# Fitting a helical minibinder to a PadR family regulator

This site on a PadR family transcriptional regulator poses a mixed chemical problem. Tyrosine rings, a proline and glycines lie among charged side chains, so a binder has to cover nonpolar surface while compensating the polar groups it takes out of water.

Target sequence: MPPHDPQMLKGVLGLLLLSMLSTGENYGYGIVTQLRAVGFDDLAEGTVYPGLTRLEAAGLLESHLVRSDSGPARKYYRLTSAGRAELTLRRAAWDGLVASVETATSDLTSDATTHAAPAAEHTTGDPA

Starting minibinder, 68 residues: SRLEKLKIAAKFYREIRKSAEEDDDLGEEEKLEILDEAIKAWIIDKFGMDEEGVEELFKDFMEYLAQQ

Predicted starting complex, target first:
């Protein structure tokens, strides 16, 4: 996979993190693994962990420690109700952005003749 | 060893601090709180520590950074 543009990736990181948690709770490194498995090999832990912390500070995630019987604790994150609402909003916004970009870039390739000045904008004359 | 853990944590901290400097929406105190919580979460996952162990290593980590 070619690497993603870092600025574009930064712009969708919140959407990605909320989406990864929509199917259940997970811990930081588990989320990194999930993102890499779906094509974000270029995401660093140093990007993901602060992203999770920002979402938690905004009230979109909550976390708790989970201890195994004989193993280390792990910090699991889950969506709050506000986080699920935000995921829905961000997903809709992403879909709208994609549609607008496709329109702007696809229609520019259509072979359209130059339009004359619109006749509908013709002034009706002052003596009316 | 504990010193090796501190060195690994310091490398990660420099990485996340660089990323956080690119976020201009937050005040400096909020950025520091985000950095502190991010490094603690990473320490838990990386070294498998319980809550008490994380707080002890984080204290040592802050002292280690201050001496650098």
């Amino acid at each position: 996979m070619p690497p993603h543009d870092p600025q574009m990736l930064k712009g969708v990181l919140g959407l990605l993190l909320l989406s990864m948690l929509s199917t259940g709770e997970n811990y930081g490194y588990g989320i990194v693994t999930q993102l890499r498995a779906v094509g974000f090999d270029d995401l660093a832990e140093g990007t993901v962990y602060p992203g999770l912390t920002r979402l938690e500070a905004a009230g979109l995630l909550e976390s708790h420690l989970v201890r195994s019987d004989s193993g280390p604790a792990r910090k699991y994150y889950r969506l709050t109700s506000a986080g699920r609402a935000e995921l829905t909003l961000r997903r809709a916004a992403w879909d709208g952005l994609v549609a607008s970009v496709e329109t702007a870039t696809s229609d520019l390739t259509s072979d359209a003749t130059t339009h004359a000045a619109p006749a509908a904008e013709h002034t009706t004359g002052d003596p009316a | 060893s504990r010193l090796e853990k501190l060195k690994i944590a310091a490398k990660f901290y420099r990485e996340i601090r660089k990323s956080a400097e690119e976020d201009d929406d937050l005040g400096e105190e909020e950025k520091l709180e985000i950095l502190d919580e991010a490094i603690k979460a990473w320490i838990i996952d990386k070294f498998g520590m319980d809550e008490e162990g994380v707080e002890e290593l984080f204290k040592d980590f802050m002292e280690y950074l201050a001496q650098q």

Nothing here is measured in a laboratory: the structures are predicted, and every effect is judged from the computed interface. Each design mutates the parent, meaning the best binder up to that point.

## 1. A38L

With A38L, the binder is predicted to bind far worse. In the parent, Ala38 on helix 2 rests against target Tyr49 and Pro50, whereas the leucine variant cannot be placed on the target with confidence. The likely reason is steric: a methyl group fits against those two rings, and a longer, branched side chain would hold the helix away. Alanine stays.

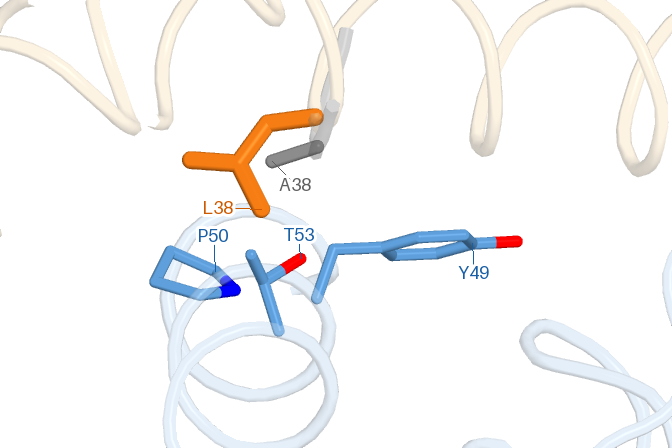
A38L beside target Tyr49, Pro50 and Thr53, with the old side chain in gray, the new one in orange and target residues in blue. Here and below, any dashes link polar atoms that lie close in one sampled model; the text goes by what most predictions agree on, which may be fewer bonds.

## 2. F12M and M49I

Combining F12M and M49I improves the modelled interface. On binder helix 1, Phe12 lies across target Glu45, Gly46 and Tyr49, while Met12 meets only Glu45. In a binder loop, Met49 grazes target Ala73, and Ile49 has no consistent partner. A flexible methionine may settle more easily at position 12, but the contacts do not explain the gain or assign it to either mutation. Both pass into the new parent.

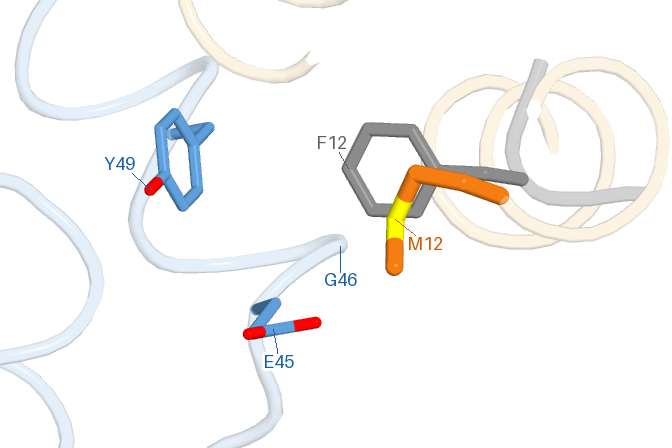
F12M with target Glu45, Gly46 and Tyr49.

## 3. E15Q and A38R

E15Q with A38R is expected to reduce affinity sharply. The parent's Glu15 only brushes target Gly46, while its Ala38 sits against target Tyr49 and Pro50; the variant has no reliable binding mode. Given the leucine result, crowding at position 38 is the natural suspect, although a contribution from Gln15 cannot be excluded. Neither mutation is kept.

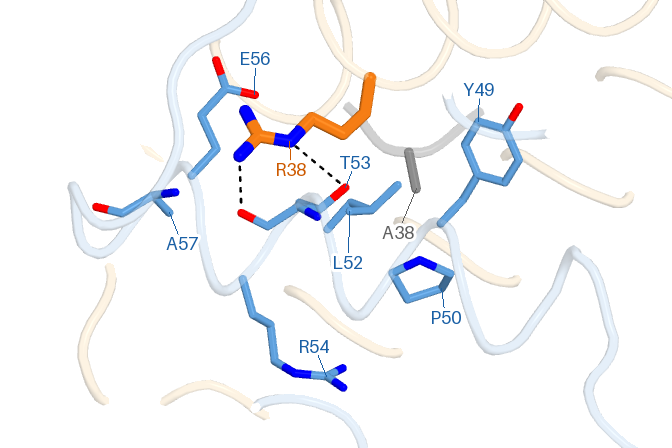
A38R among target residues including Tyr49, Pro50, Thr53 and Arg54.

## 4. E15L and D45M

The design carrying E15L and D45M is much less likely to bind, by the model. Asp45, on the parent's helix 2, packs against target Tyr49 and hydrogen bonds to both that tyrosine and the backbone of target Lys75. No dependable placement emerges for the variant. Methionine cannot reproduce a carboxylate's hydrogen bonds, which probably matters more than altering the light touch of binder Glu15 on target Gly46. The parent stands.

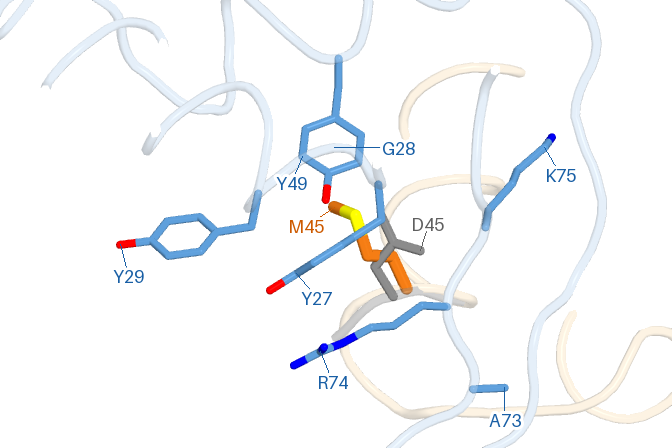
D45M, with the variant laid onto the parent's pose, near target Gly28, Tyr49 and Lys75.

## 5. D23Y

D23Y is predicted to bind better. The binder's loop residue Asp23 forms a salt bridge with target Arg54; Tyr23 instead lies against that arginine and hydrogen bonds to the backbone of target Gly51. Binder Asp25 takes over the salt bridge as binder Leu26 loses contact with Arg54. Meanwhile, binder Glu22 exchanges a backbone hydrogen bond with target Lys10 for packing and a salt bridge.

The gain plausibly comes from giving the arginine an aromatic surface while a neighbour still balances its charge. This design becomes the parent.

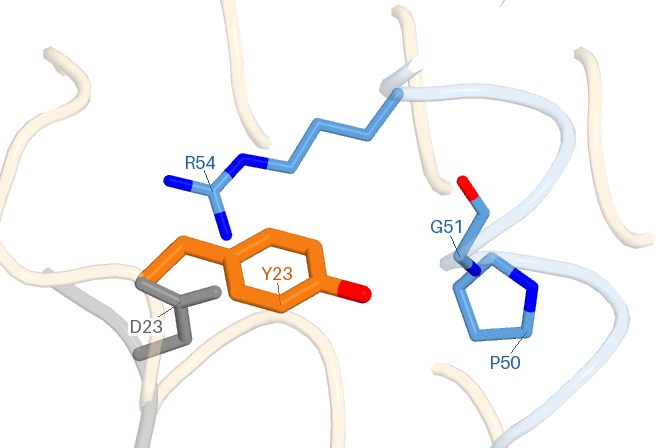
D23Y, with the old binder laid onto the new pose, beside target Pro50, Gly51 and Arg54.

## 6. A41V and D45E

A41V and D45E together leave predicted binding about the same. On binder helix 2, Val41 keeps alanine's contact with target Tyr49 and also reaches Lys75. Binder Glu45 retains the hydrogen bonds that Asp45 now makes to target Tyr49 and the Gly28 backbone, but trades the Lys75 backbone for that of Tyr29 and leaves Tyr27. Binder Ile44 also loses target Arg74. The longer carboxylate seems to find comparable partners, although the two mutations could be offsetting each other. Neither is adopted.

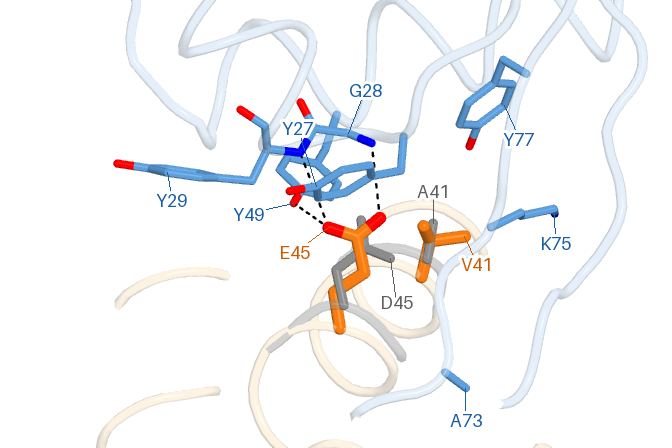
D45E and A41V with target Tyr27, Gly28, Tyr29, Tyr49 and Lys75.

## 7. Y23E and D45F

With Y23E and D45F, the modelled interface deteriorates severely. Binder Glu23 forms a salt bridge with target Arg54, but the tyrosine's contacts and the bridge from binder Asp25 disappear. Binder Phe45 leans on target Tyr27 and Tyr29, making none of aspartate's hydrogen bonds to Gly28, Lys75 and Tyr49. Ring packing is probably poor compensation for leaving those polar groups unpartnered. Either mutation could contribute, and both are dropped.

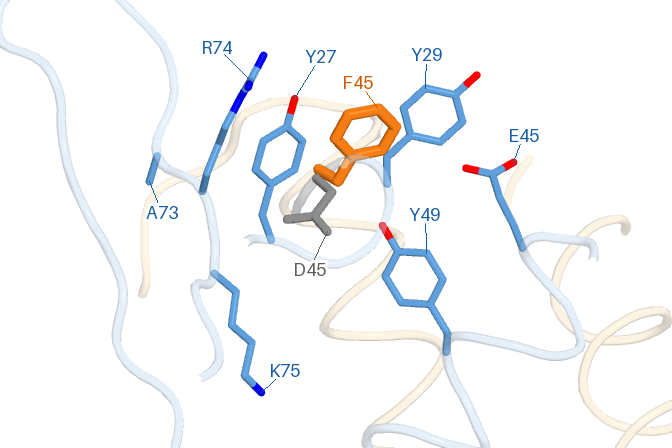
D45F near target Tyr27, Tyr29, Tyr49 and Lys75.

## 8. V54A

V54A has no appreciable effect on expected affinity. Neither valine nor alanine at this position on binder helix 3 makes a lasting contact with the target, so trimming the side chain presumably removes nothing the interface uses. The parent keeps valine.

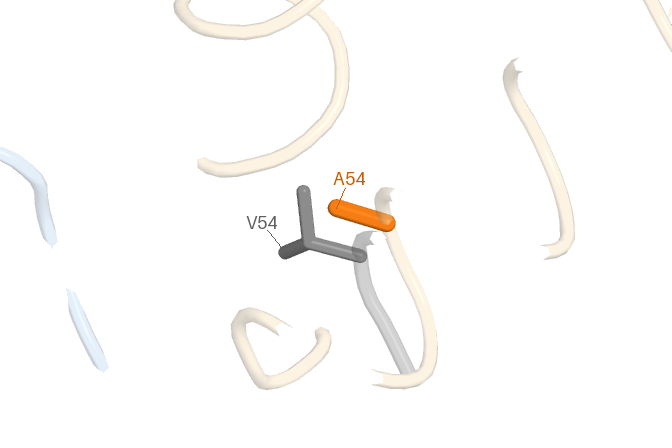
V54A, with no target residue close enough to be drawn.

## 9. S19R and E51R

The S19R and E51R design is predicted to bind much worse. Ser19, on binder helix 1, skims target Gly46, Thr47 and Pro50, whereas Arg19 packs against Thr47 and hydrogen bonds to it. On helix 3, Arg51 retains little of Glu51's contact with target Leu65, and binder Tyr23 loses its bond to target Gly51. The new hydrogen bond may be outweighed by extra bulk, or by positive charge near a site rich in lysine and arginine. The two mutations cannot be separated here, and neither is retained.

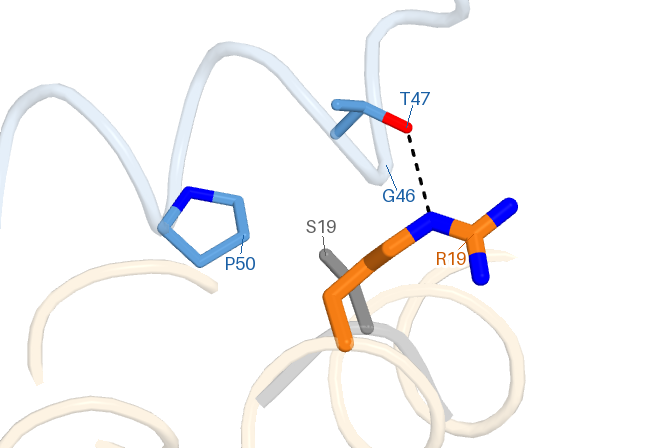
S19R with target Gly46, Thr47 and Pro50.

## 10. W42I

W42I is expected to reduce affinity greatly. Trp42, on binder helix 2, covers target Glu45 and Tyr49 and hydrogen bonds to the glutamate. Ile42 reaches only Tyr49, and a new salt bridge from binder Lys46 to target Glu45 does not make up the difference. My reading is that a short, branched side chain cannot replace a broad aromatic face beside the tyrosine. Tryptophan remains.

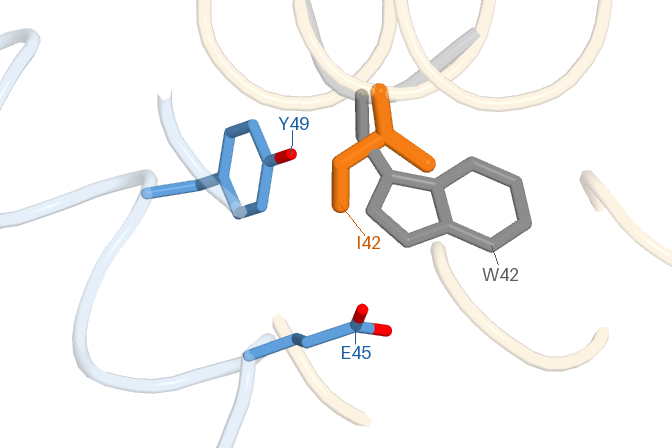
W42I beside target Glu45 and Tyr49.

## 11. E15K

By the model, E15K is about as likely to bind as the parent. Binder Lys15 brushes target Gly46 just as glutamate does, although binder Glu22 stops packing against target Lys10. Tolerance of a full charge reversal suggests that position 15 faces mostly solvent. The mutation is not carried forward.

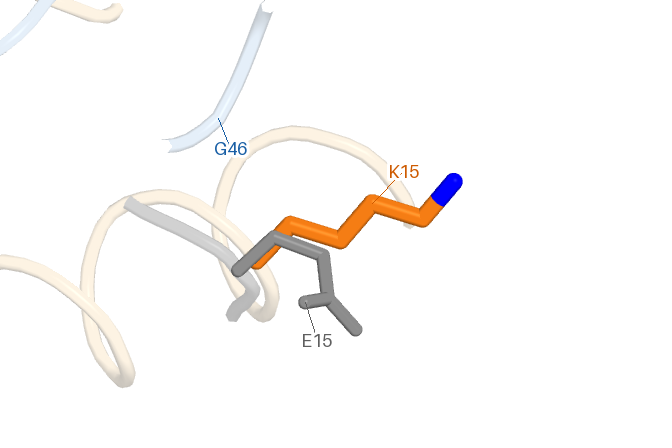
E15K next to target Gly46.

## 12. E22A and D45E

Pairing E22A with D45E makes the modelled interface deteriorate. Binder Ala22 still touches target Lys10 but cannot form glutamate's salt bridge. Binder Glu45 holds on to target Tyr27, Gly28 and Tyr49 and again swaps the Lys75 backbone for Tyr29, while binder Ile44 loses target Arg74. Since design 6 tolerates D45E, the missing salt bridge is the likelier cause, though A41V clouds that comparison. The parent is unchanged.

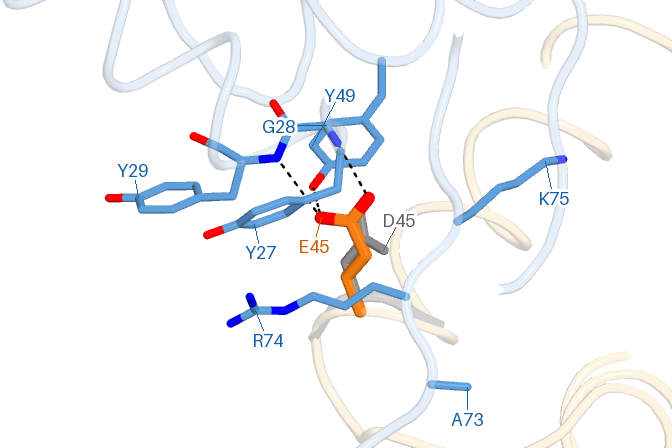
D45E among target Tyr27, Gly28, Tyr29, Tyr49, Arg74 and Lys75.

## 13. L35A and I49M

L35A with I49M is expected to enhance affinity. Position 35 on binder helix 2 has no persistent target contact as leucine or alanine, and the restored Met49 grazes target Ala73 much as Ile49 does in the parent. The contacts offer no explanation; a change in the binder's own packing is one possibility. Both mutations go forward in the new parent.

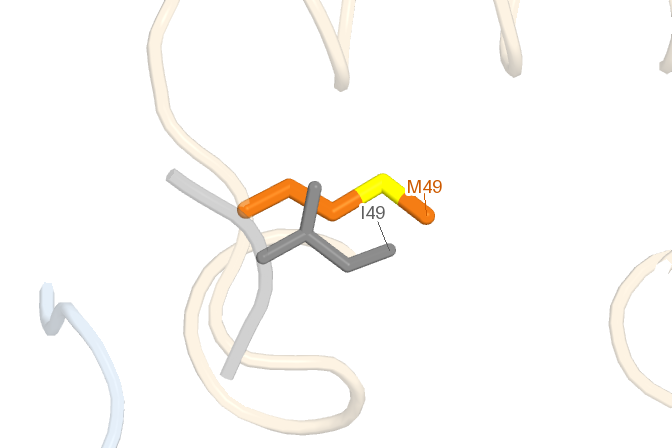
I49M, with no target residue near enough to be drawn.

## 14. E15T

Predicted binding is essentially unchanged by E15T. Binder Thr15 sits more fully against target Gly46 than glutamate does, but this extra contact at the rim appears to be worth little. The parent retains Glu15.

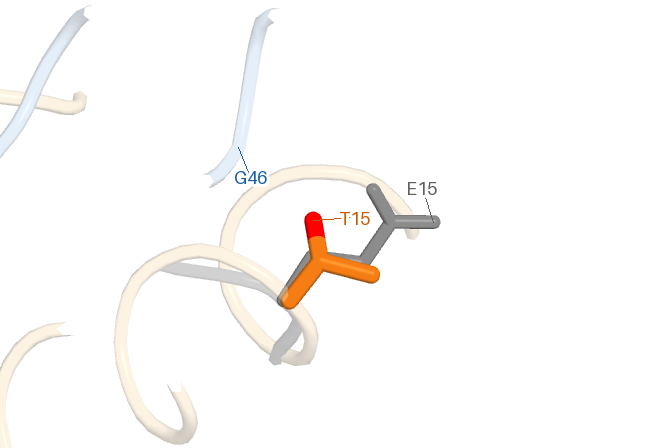
E15T beside target Gly46.

## 15. E15D and I16G

With E15D and I16G, the binder is predicted to bind worse. Its Asp15 keeps the same glancing contact with target Gly46. Its Ile16, however, packs against target Gly46 and Pro50, which Gly16 scarcely reaches. Glycine removes a nonpolar side chain and tends to loosen a helix, making I16G the more plausible cause. Both mutations are set aside.

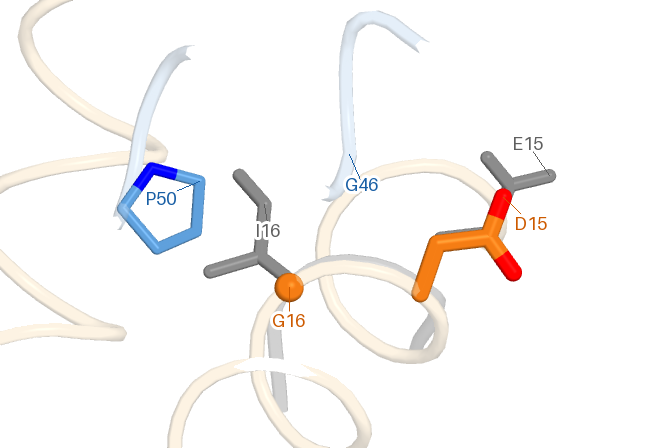
I16G and E15D with target Gly46 and Pro50.

## 16. Y23E and G48E

Y23E plus G48E makes binding less likely, by the model. Binder Glu23 packs and pairs with target Arg54, but the tyrosine's bond to target Gly51 and the salt bridge from binder Asp25 are lost. Where the binder's loop residue Gly48 skirts target Pro72 and Ala73, Glu48 rests on Pro72. Binder Asp45 and Met49 gain hydrogen bonds to the target backbone at Tyr29 and Ala73, respectively. Losing the ring beside Arg54 may outweigh these additions, though replacing a loop glycine could carry its own cost. The parent stays.

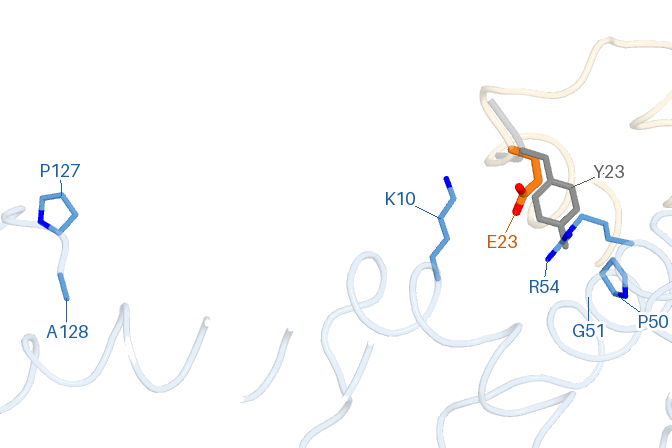
Y23E near target Lys10, Pro50, Gly51 and Arg54.

## 17. W42F and E63K

The modelled interface holds level with W42F and E63K. Binder Phe42 stays against target Tyr49 but gives up tryptophan's packing and hydrogen bond with target Glu45. Position 63, on binder helix 3, has no regular target partner either way. Isoleucine loses the same contacts at position 42 and fares far worse, which suggests that the aromatic ring matters more than the hydrogen bond. Neither mutation is taken up.

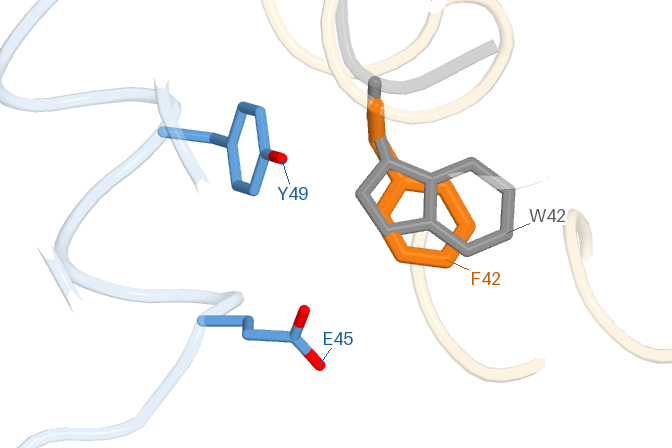
W42F with target Glu45 and Tyr49.

## 18. E15D and D25E

E15D and D25E leave expected affinity about where it is. Binder Asp15 still just reaches target Gly46, and binder Glu25 preserves the loop's salt bridge with target Arg54. Binder Glu22 gains a backbone hydrogen bond with target Lys10, while binder Tyr23 loses its bond to target Gly51. Either acid apparently serves at position 25, and the tyrosine's hydrogen bond looks dispensable. The parent is retained.

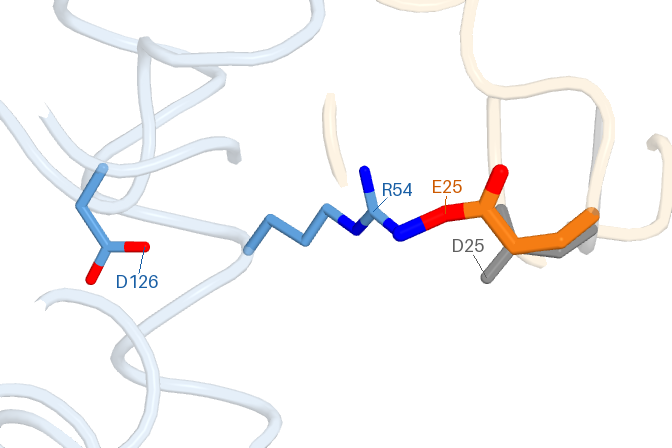
D25E with target Arg54 and Asp126.

## What this target wants from a binder

Design 13 is the best overall. It differs from the start by F12M, D23Y and L35A, and is predicted to bind far better, with a confidently modelled interface.

Final sequence: SRLEKLKIAAKMYREIRKSAEEYDDLGEEEKLEIADEAIKAWIIDKFGMDEEGVEELFKDFMEYLAQQ

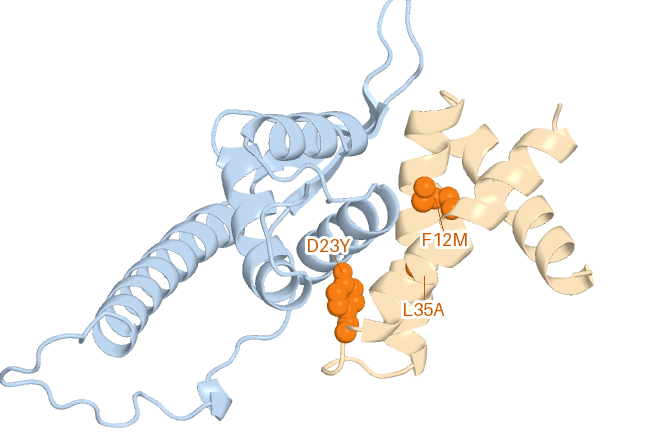
The final complex, with the target in pale blue, the binder in pale orange and the side chains that differ from the start as orange spheres.

The predictions favor a binder whose helix 2 lies close against target Tyr49 and Pro50. That means a small residue at binder position 38, an aromatic ring at 42, and a carboxylate at 45, most safely aspartate, to hydrogen bond with Tyr49 and the nearby target backbone. Binder Ile16, Ile34, Ala41 and Ile44 supply the surrounding nonpolar contact, although positions 34 and 44 are untested.

At the edge, the model prefers binder Tyr23 against target Arg54, with acids at binder positions 25 and 22 to pair with target Arg54 and Lys10. Binder Met12 and Ala35 belong to favorable pairs of mutations, so their individual value is uncertain, while positions 15, 54 and 63 appear tolerant.

The predictions argue against bulk at binder position 38, isoleucine at 42 and hydrophobic replacements at 45. They also disfavor designs with glycine at 16, glutamate at 23, or arginines at both 19 and 51, though these warnings, like that for position 45, rest on paired mutations.